Side-chain changes in a nanobody against a Peptoniphilus gp18 domain protein

The target is a cyanophage baseplate Pam3 plug gp18 domain-containing protein from Peptoniphilus, possibly just one domain of it.

Target sequence: MKFINIDKNQIPYEFEIVLDNSTFQFELNYNSVGDFFTVSLKKDHVKIIDNYKVVYNVELFENLKHLGVPKVVIKPFDTTGTANKADYENMNEDVFLYVLDT

Starting nanobody: QVKLQESGGGLVQPGESLTLSCAVSVRISDDLDIGWYRQAPGKQREMVASILGEEIKMYLDSVKGRFTVSRDNTKNTVKLQMNSLKPEDTAIYYCNASELEDNKPKEYWGQGTQVTVSS

Predicted starting complex, target first:
């Protein structure tokens, strides 16, 4: 399984995915009040999603597919089944942003 | 076991270009994520560019438009074309590969190649 290998010590962490002649820019941020990560998304330098909450075992942008998001499935989960949330402590330790092809 | 060997580092002037190459000891499958990381003195290692599944290329925002990652499956190599180099690009550049082994991510690292952009 493919995964996005983030560095949670470099937040905000920015990267882009080039897919189907479009450039998708991701910005990973952390909300210390609620202990969760967010992702903002630009398509071809235009922000289309702002601070989408990263939720355990929920596909990124699952409810926003109509906004022209990249045609990949990115989902945070723990393959060992031990974790049940995505937080600062377990992100990139037990919980990873897996990339699943469709 | 995946082995990685970097080449192409050196000393250049601002605005010049370099091409880094990473030789991969195994066939590059769609499940093998291959990328470039860099570490400048006193900073943590950061992802610069990577290739996931031929069509998914990831770039650090600060290098976008200047750096291009590509793979050559016939030569089992991944290349980083670095154009318009700046002093802030000075770092040790590492090739990294990652795959899933026994349901856990496993990473492989090269030994690194120094890139120095003089002022």
């Amino acid at each position: 399984m493919k995964f996005i290998n983030i560095d949670k010590n470099q937040i905000p962490y920015e990267f882009e995915i080039v897919l189907d002649n479009s450039t998708f820019q991701f910005e990973l941020n952390y909300n210390s009040v609620g202990d969760f990560f967010t992702v903002s998304l630009k398509k071809d330098h235009v922000k289309i999603i702002d601070n989408y909450k990263v939720v355990y075992n929920v596909e990124l942008f699952e409810n926003l597919k109509h906004l022209g998001v990249p045609k990949v499935v990115i989902k945070p989960f723990d393959t060992t089944g031990t974790a049940n949330k995505a937080d600062y402590e377990n992100m990139n330790e037990d919980v990873f942003l897996y990339v699943l092809d469709t | 076991q995946v082995k990685l060997q970097e080449s192409g580092g050196g000393l250049v002037q601002p605005g010049e270009s370099l091409t880094l190459s990473c030789a991969v000891s195994v066939r590059i499958s769609d499940d093998l994520d291959i990328g470039w990381y860099r570490q400048a003195p006193g900073k943590q290692r950061e992802m610069v560019a990577s290739i996931l599944g031929e069509e998914i290329k990831m770039y650090l925002d600060s290098v976008k438009g200047r750096f291009t990652v590509s793979r050559d499956n016939t030569k089992n190599t991944v290349k980083l074309q670095m154009n318009s180099l700046k002093p802030e690009d000075t770092a040790i550049y590492y090739c990294n590969a990652s795959e899933l082994e026994d349901n856990k991510p496993k990473e492989y690292w090269g030994q690194g190649t120094q890139v120095t952009v003089s002022s």

The site comprises the target's N-terminal loop around K2, F3 and N5, a strand running through F15, E16, I17 and V18, and a neighboring patch at T79 and F96. Both chains are numbered sequentially, without an antibody numbering scheme. All structures are models, and every effect on binding is predicted by scoring them rather than measured. Each round alters the nanobody and is compared with the reference, the best design so far.

Round 1. G to E at position 53 and E to V at position 55, both in CDR2, rank far worse. The original residues only graze the target, G53 at K2 and E55 at V18 and L19, yet the variant cannot be placed reliably. Losing glycine's backbone freedom may disturb the loop, but the two changes are not separated.

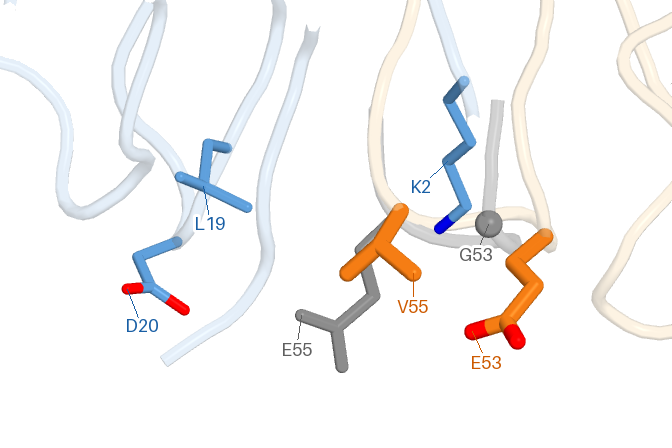
G to E at 53 and E to V at 55, overlaid on the earlier pose near target K2, L19 and D20, with old side chains gray, new ones orange and target residues blue. Here and below, any dashes link polar atoms that lie close in one sampled model; the text goes by what most predictions agree on, which may be fewer bonds.

Round 2. K to Y at position 57 in CDR2, with P to W at position 105 in CDR3, has a strongly negative predicted effect. K57 pairs backbone to backbone with target V18, while P105 rests against target F3 and F96. No dependable pose emerges, and either new ring could be too bulky.

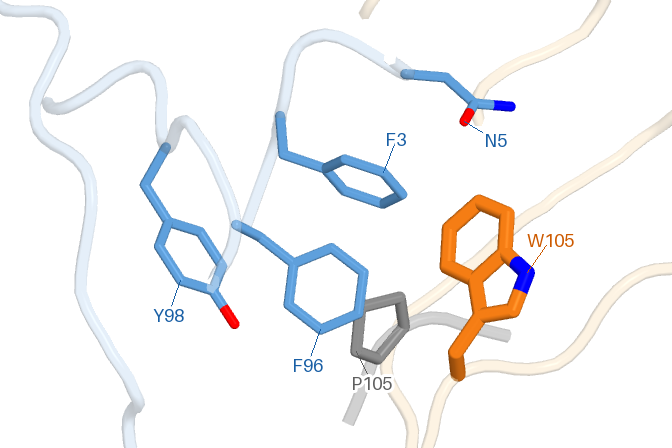
P to W at 105, with target F3, N5, F96 and Y98.

Round 3. L to Y at position 52 and Y to F at position 59, both in CDR2, rank worse. In the reference, L52 lies against target K2, and Y59 bonds through its backbone to target E16 while covering V18. Phenylalanine could in principle do the same, but the variant's placement is too uncertain to tell.

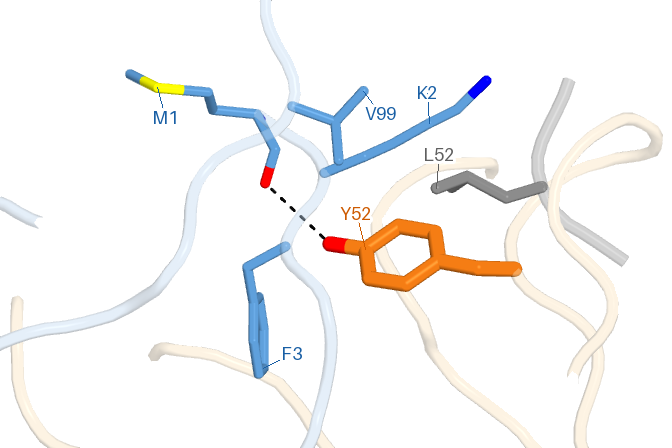
L to Y at 52, with target M1, K2, F3 and V99.

Round 4. N to G at position 103 in CDR3 ranks about level with the reference. A backbone hydrogen bond to target T79 gives way to faint contact with T79 and F96. That bond appears dispensable here, but nothing is gained and N103 stays.

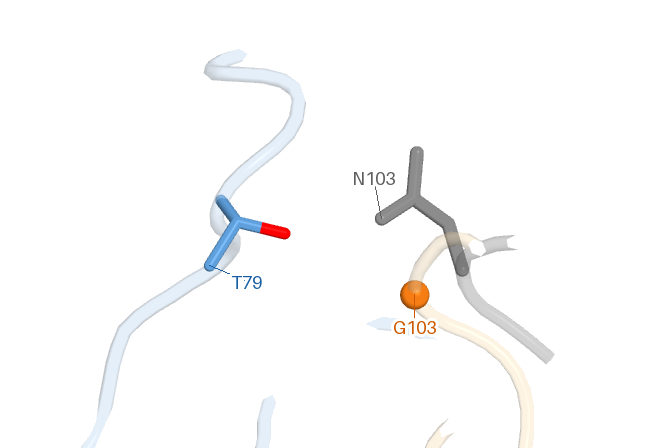
N to G at 103 near target T79, with the old binder overlaid on the new pose.

Round 5. I to L at position 56 and Y to D at position 59 are computed to be highly unfavorable. I56, in CDR2, nestles against target I17 and V72, and the variant has no trustworthy pose. Leucine reshapes that hydrophobic contact, while aspartate removes a ring and brings negative charge near target E16. Either could be responsible.

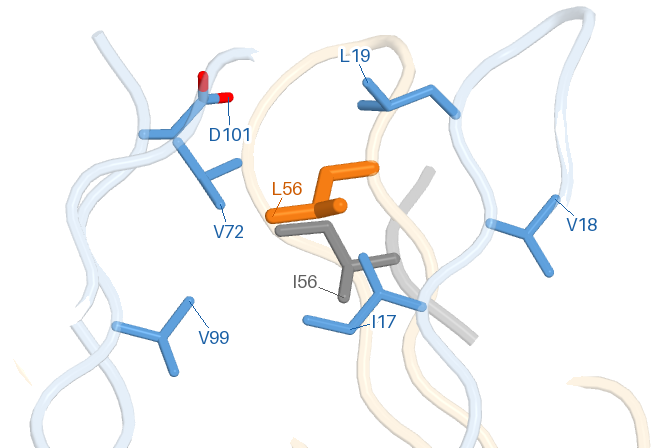
I to L at 56, with target I17, V18, L19, V72 and V99.

Round 6. With L to D at position 52 and M to K at position 58, the design is far inferior by the score. L52 meets target K2, and M58, also in CDR2, lies against target I4 and F15. The model no longer settles on a binding mode, plausibly because two nonpolar contacts now carry charges that are costly to bury.

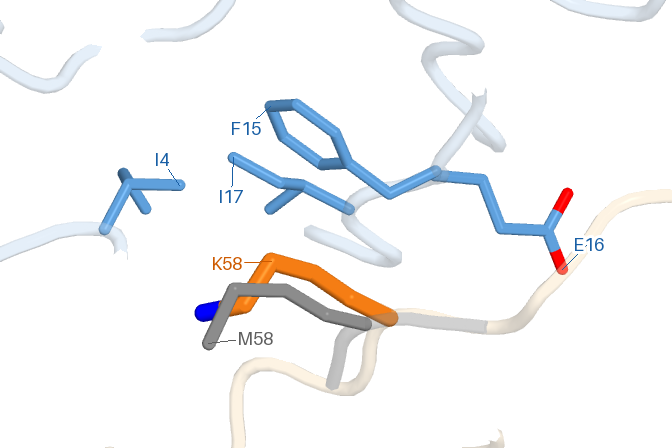
M to K at 58, overlaid on the earlier pose beside target I4, F15, E16 and I17.

Round 7. L to F at position 52, on its own, ranks far worse. Leucine's contact with target K2 has no clear counterpart, since the variant's pose is unresolved. Phenylalanine is also hydrophobic, so shape or size seems to matter here.

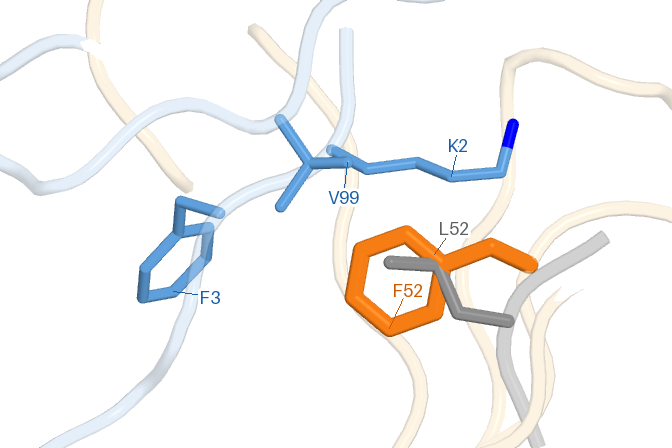
L to F at 52, with target K2, F3 and V99.

Round 8. D to S at position 31 in CDR1 and E to L at position 107 in CDR3 have an essentially neutral predicted effect. Residue 31 trades a glancing contact with target K2 for one with M1. L107 only brushes target F3 and N5, where E107 hydrogen-bonds to N5. That bond seems expendable in this pairing, and neither change is kept.

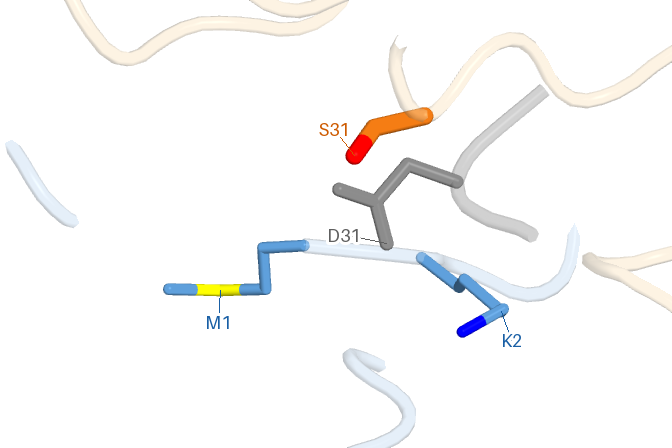
D to S at 31, with target M1 and K2.

Round 9. I to N at position 56, together with N to Q at position 103, is computed to be very unfavorable. The reference contacts, I56 with target I17 and V72 and N103 with target T79, cannot be traced in the poorly determined complex. Since position 103 tolerates glycine, I suspect the polar amide at 56, though glutamine is not tested alone.

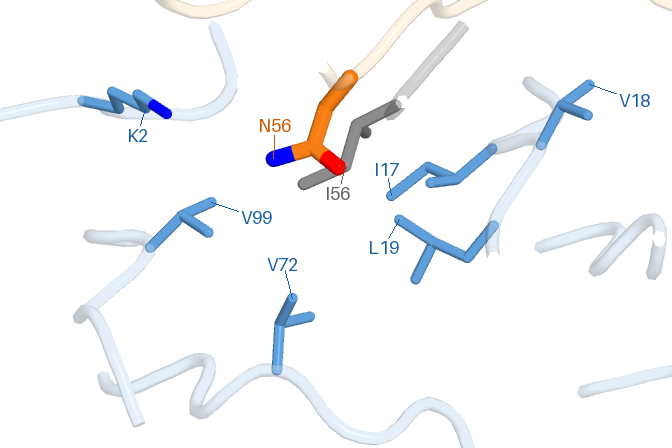
I to N at 56, with target I17, V18, L19, V72 and V99.

Round 10. L to K at position 52 and I to V at position 56 rank far below the reference. Lysine puts a positive charge where leucine meets target K2, and valine offers one carbon less to target I17 and V72. Repulsion and looser packing are both possible, with no reliable structure to distinguish them.

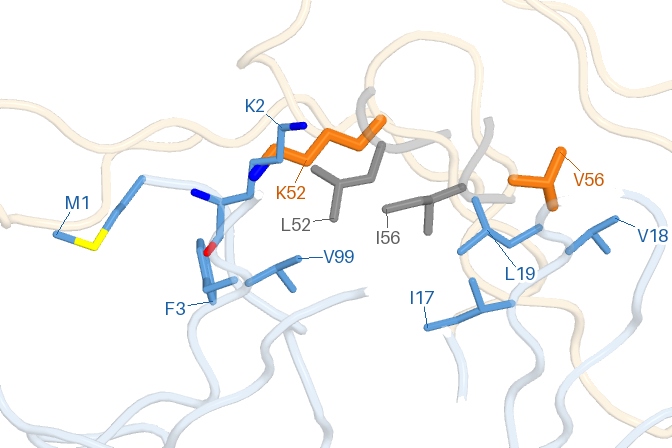
L to K at 52 and I to V at 56, overlaid on the earlier pose near target K2, F3, I17 and V18.

Round 11. For L to Y at position 52, now alone, the predicted effect is strongly negative. Again the leucine against target K2 is replaced and the docking becomes uncertain. Together with round 7, this suggests that an aromatic ring does not fit here, with or without a hydroxyl.

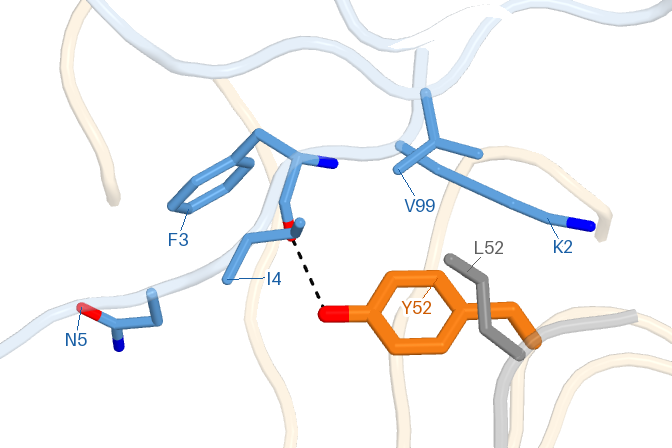
L to Y at 52, with target K2, F3, I4, N5 and V99.

Round 12. G to R at position 53 and Y to N at position 59 are far inferior by the score. A long cation replaces the glycine beside target K2, and a small amide replaces the ring over target V18. Either might destabilize CDR2's fit, but the model offers no credible arrangement to inspect.

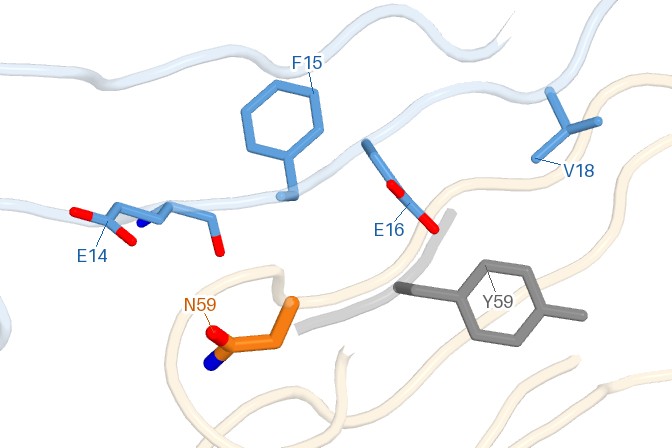
Y to N at 59, overlaid on the earlier pose beside target E14, F15, E16 and V18.

Round 13. D to N at position 30 in CDR1 and I to V at position 56 rank worse. D30 makes a backbone hydrogen bond with target K2, and I56 contacts target I17 and V72. Both substitutions are conservative, yet the pose becomes doubtful, and the contacts do not identify the cause.

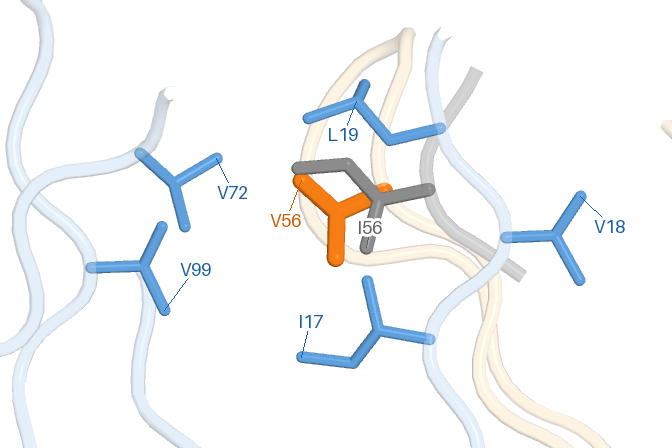
I to V at 56, with target I17, V18, L19, V72 and V99.

Round 14. D to L at position 33 in CDR1 is computed to be unfavorable. Aspartate only skims target F3, and the leucine variant is not placed with any certainty. Despite the neighboring aromatic residue, this spot may need a polar side chain.

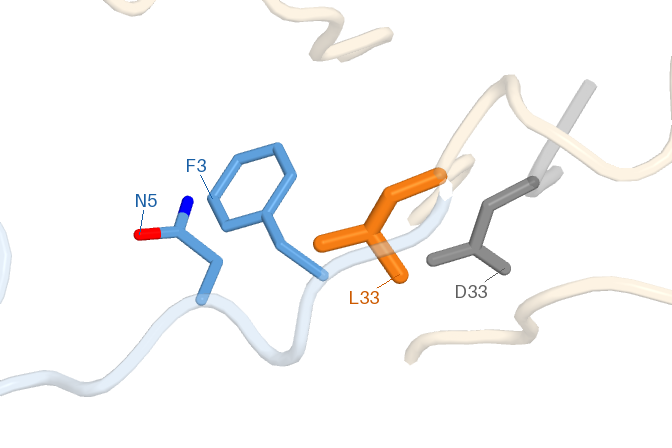
D to L at 33, with target F3 and N5.

Round 15. D to N at position 33 ranks better and becomes the reference. The slight contact with target F3 becomes a hydrogen bond to its backbone. Binder D31 also settles against target K2, while M58 loses target I4 and P105 loses target F3. A neutral amide, able to both donate and accept hydrogen bonds, seems better suited to this backbone than a carboxylate or leucine.

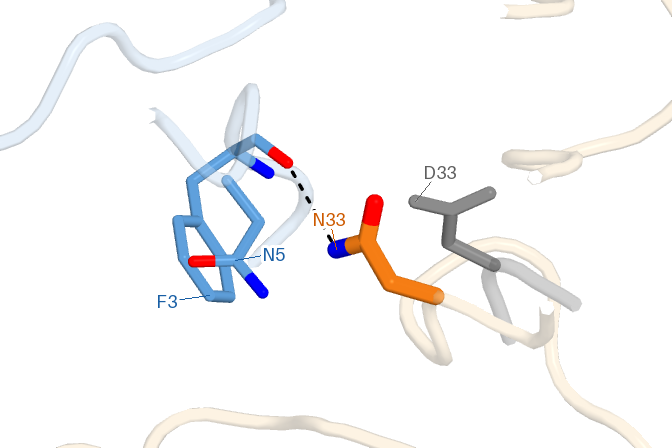
D to N at 33, with target F3 and N5.

Round 16. E to A at position 99 in CDR3 leaves the ranking about unchanged. Both residues make only marginal contact with target F3. Binder M58 regains target I4 as D31 leaves target K2. The glutamate apparently contributes little, and the change is not retained.

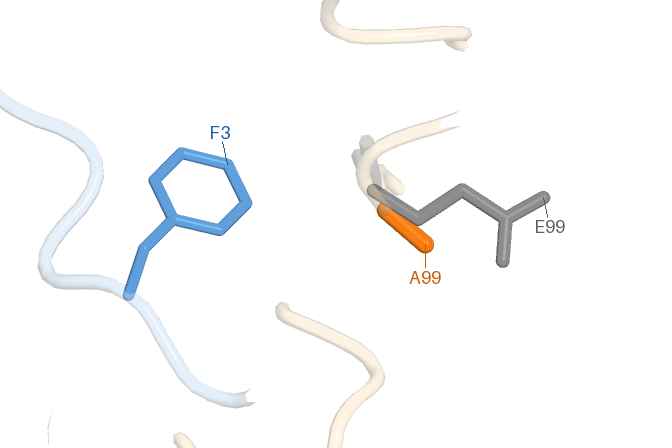
E to A at 99, with target F3.

Round 17. S to A at position 98 and L to I at position 100, both in CDR3, are superior by the score and are carried forward. In the current reference, S98 hydrogen-bonds to target N5, whereas alanine just grazes F3 and N5. Isoleucine keeps leucine's contacts with target F3 and F96 but loses target Y98. These losses do not explain the gain, and neither change can be credited alone.

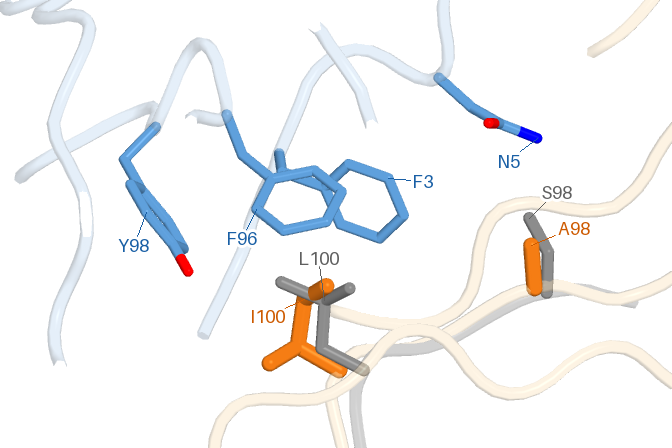
S to A at 98 and L to I at 100, with target F3, N5, F96 and Y98.

Round 18. N to D at position 33 has a negative predicted effect, so asparagine stays. Aspartate still bonds to the backbone of target F3, but leans on K2 instead of N5, and the pose shifts. Binder D31 loses target M1 and K2, and M47 loses its bond to target Q10. Binder Y37 and K57 gain bonds to target N5 and V18, but E55 approaches the like-charged target D20. Asparagine's advantage therefore probably involves the overall seating as well as its hydrogen bond.

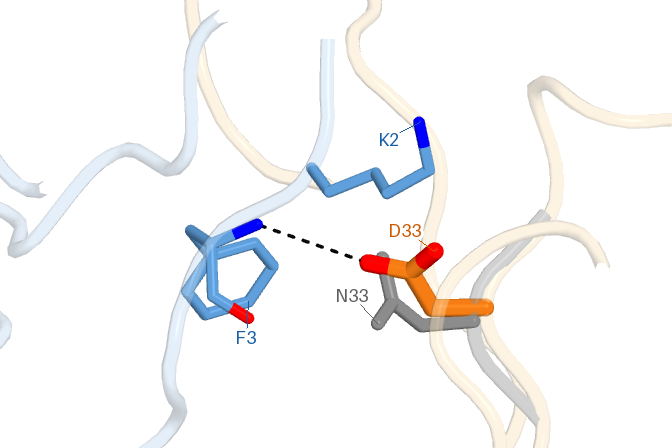
N to D at 33 near target K2 and F3, with the old binder overlaid on the new pose.

Round 19. E to L at position 55 and P to L at position 105 rank better and are kept. In the reference, E55 has a salt bridge to target K2 and a backbone bond to V18; leucine only lightly touches target E16 through L19. L105 reaches both target F3 and F96, where proline meets only F96. Binder I100 recovers target Y98, and D31 exchanges contact with target K2 for a bond to the M1 backbone. Fuller coverage of the aromatic patch may outweigh the lost polar contacts, although the changes are not isolated.

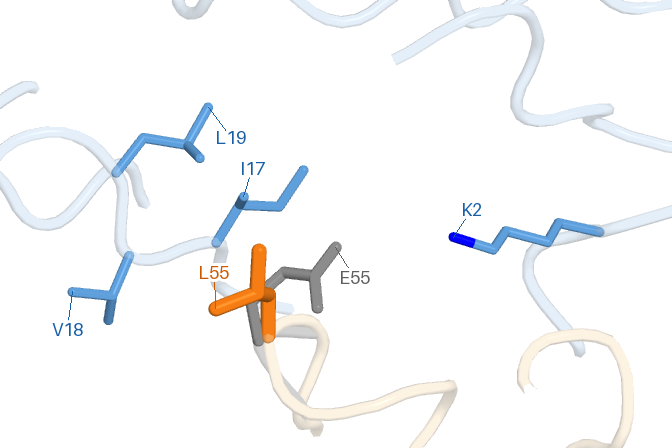
E to L at 55, with target K2, I17, V18 and L19.

The round 19 design is the best overall, ranking far better than the start with a confidently predicted interface. Its changes are N33, L55, A98, I100 and L105.

Final nanobody: QVKLQESGGGLVQPGESLTLSCAVSVRISDDLNIGWYRQAPGKQREMVASILGELIKMYLDSVKGRFTVSRDNTKNTVKLQMNSLKPEDTAIYYCNAAEIEDNKLKEYWGQGTQVTVSS

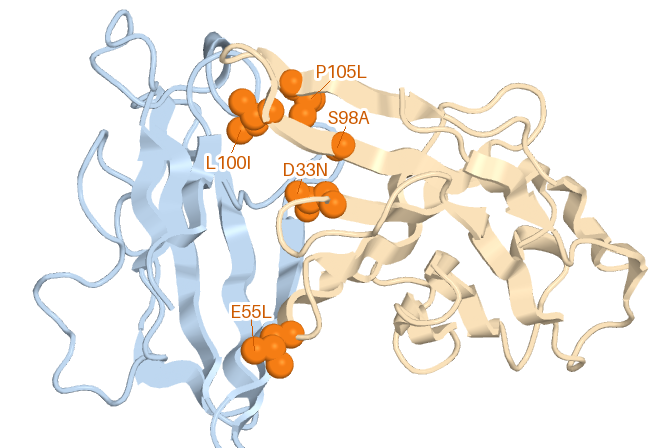
The whole final complex, with the target pale blue, the binder pale orange and side chains that differ from the start as orange spheres.

The predictions favor a binder that covers two hydrophobic areas and hydrogen-bonds to exposed backbone. In CDR3, branched aliphatic I100 and L105 cover target F3 and F96, with I100 also reaching Y98 and a small alanine at binder position 98. In CDR2, I56 meets target I4, I17 and V99, M58 meets target Y13 and F15, and K57 pairs with the backbone of target E16. In CDR1, a neutral amide at 33, the only improvement isolated to one change, bonds to the backbone of target F3, and D31 to that of M1.

Around this core, binder M47 contacts target Q10 and Y13, N103 bonds to target T79, and K64 and K104 form salt bridges with target E14 and D94, respectively. Binder D61 remains near the like-charged target E14, an untested feature.

The predictions argue against aromatic rings at 52 and against leucine or aspartate at 33. They also favor keeping L52, G53, I56, K57, M58 and Y59, although all but L52 are changed only in pairs, so their individual requirements remain uncertain.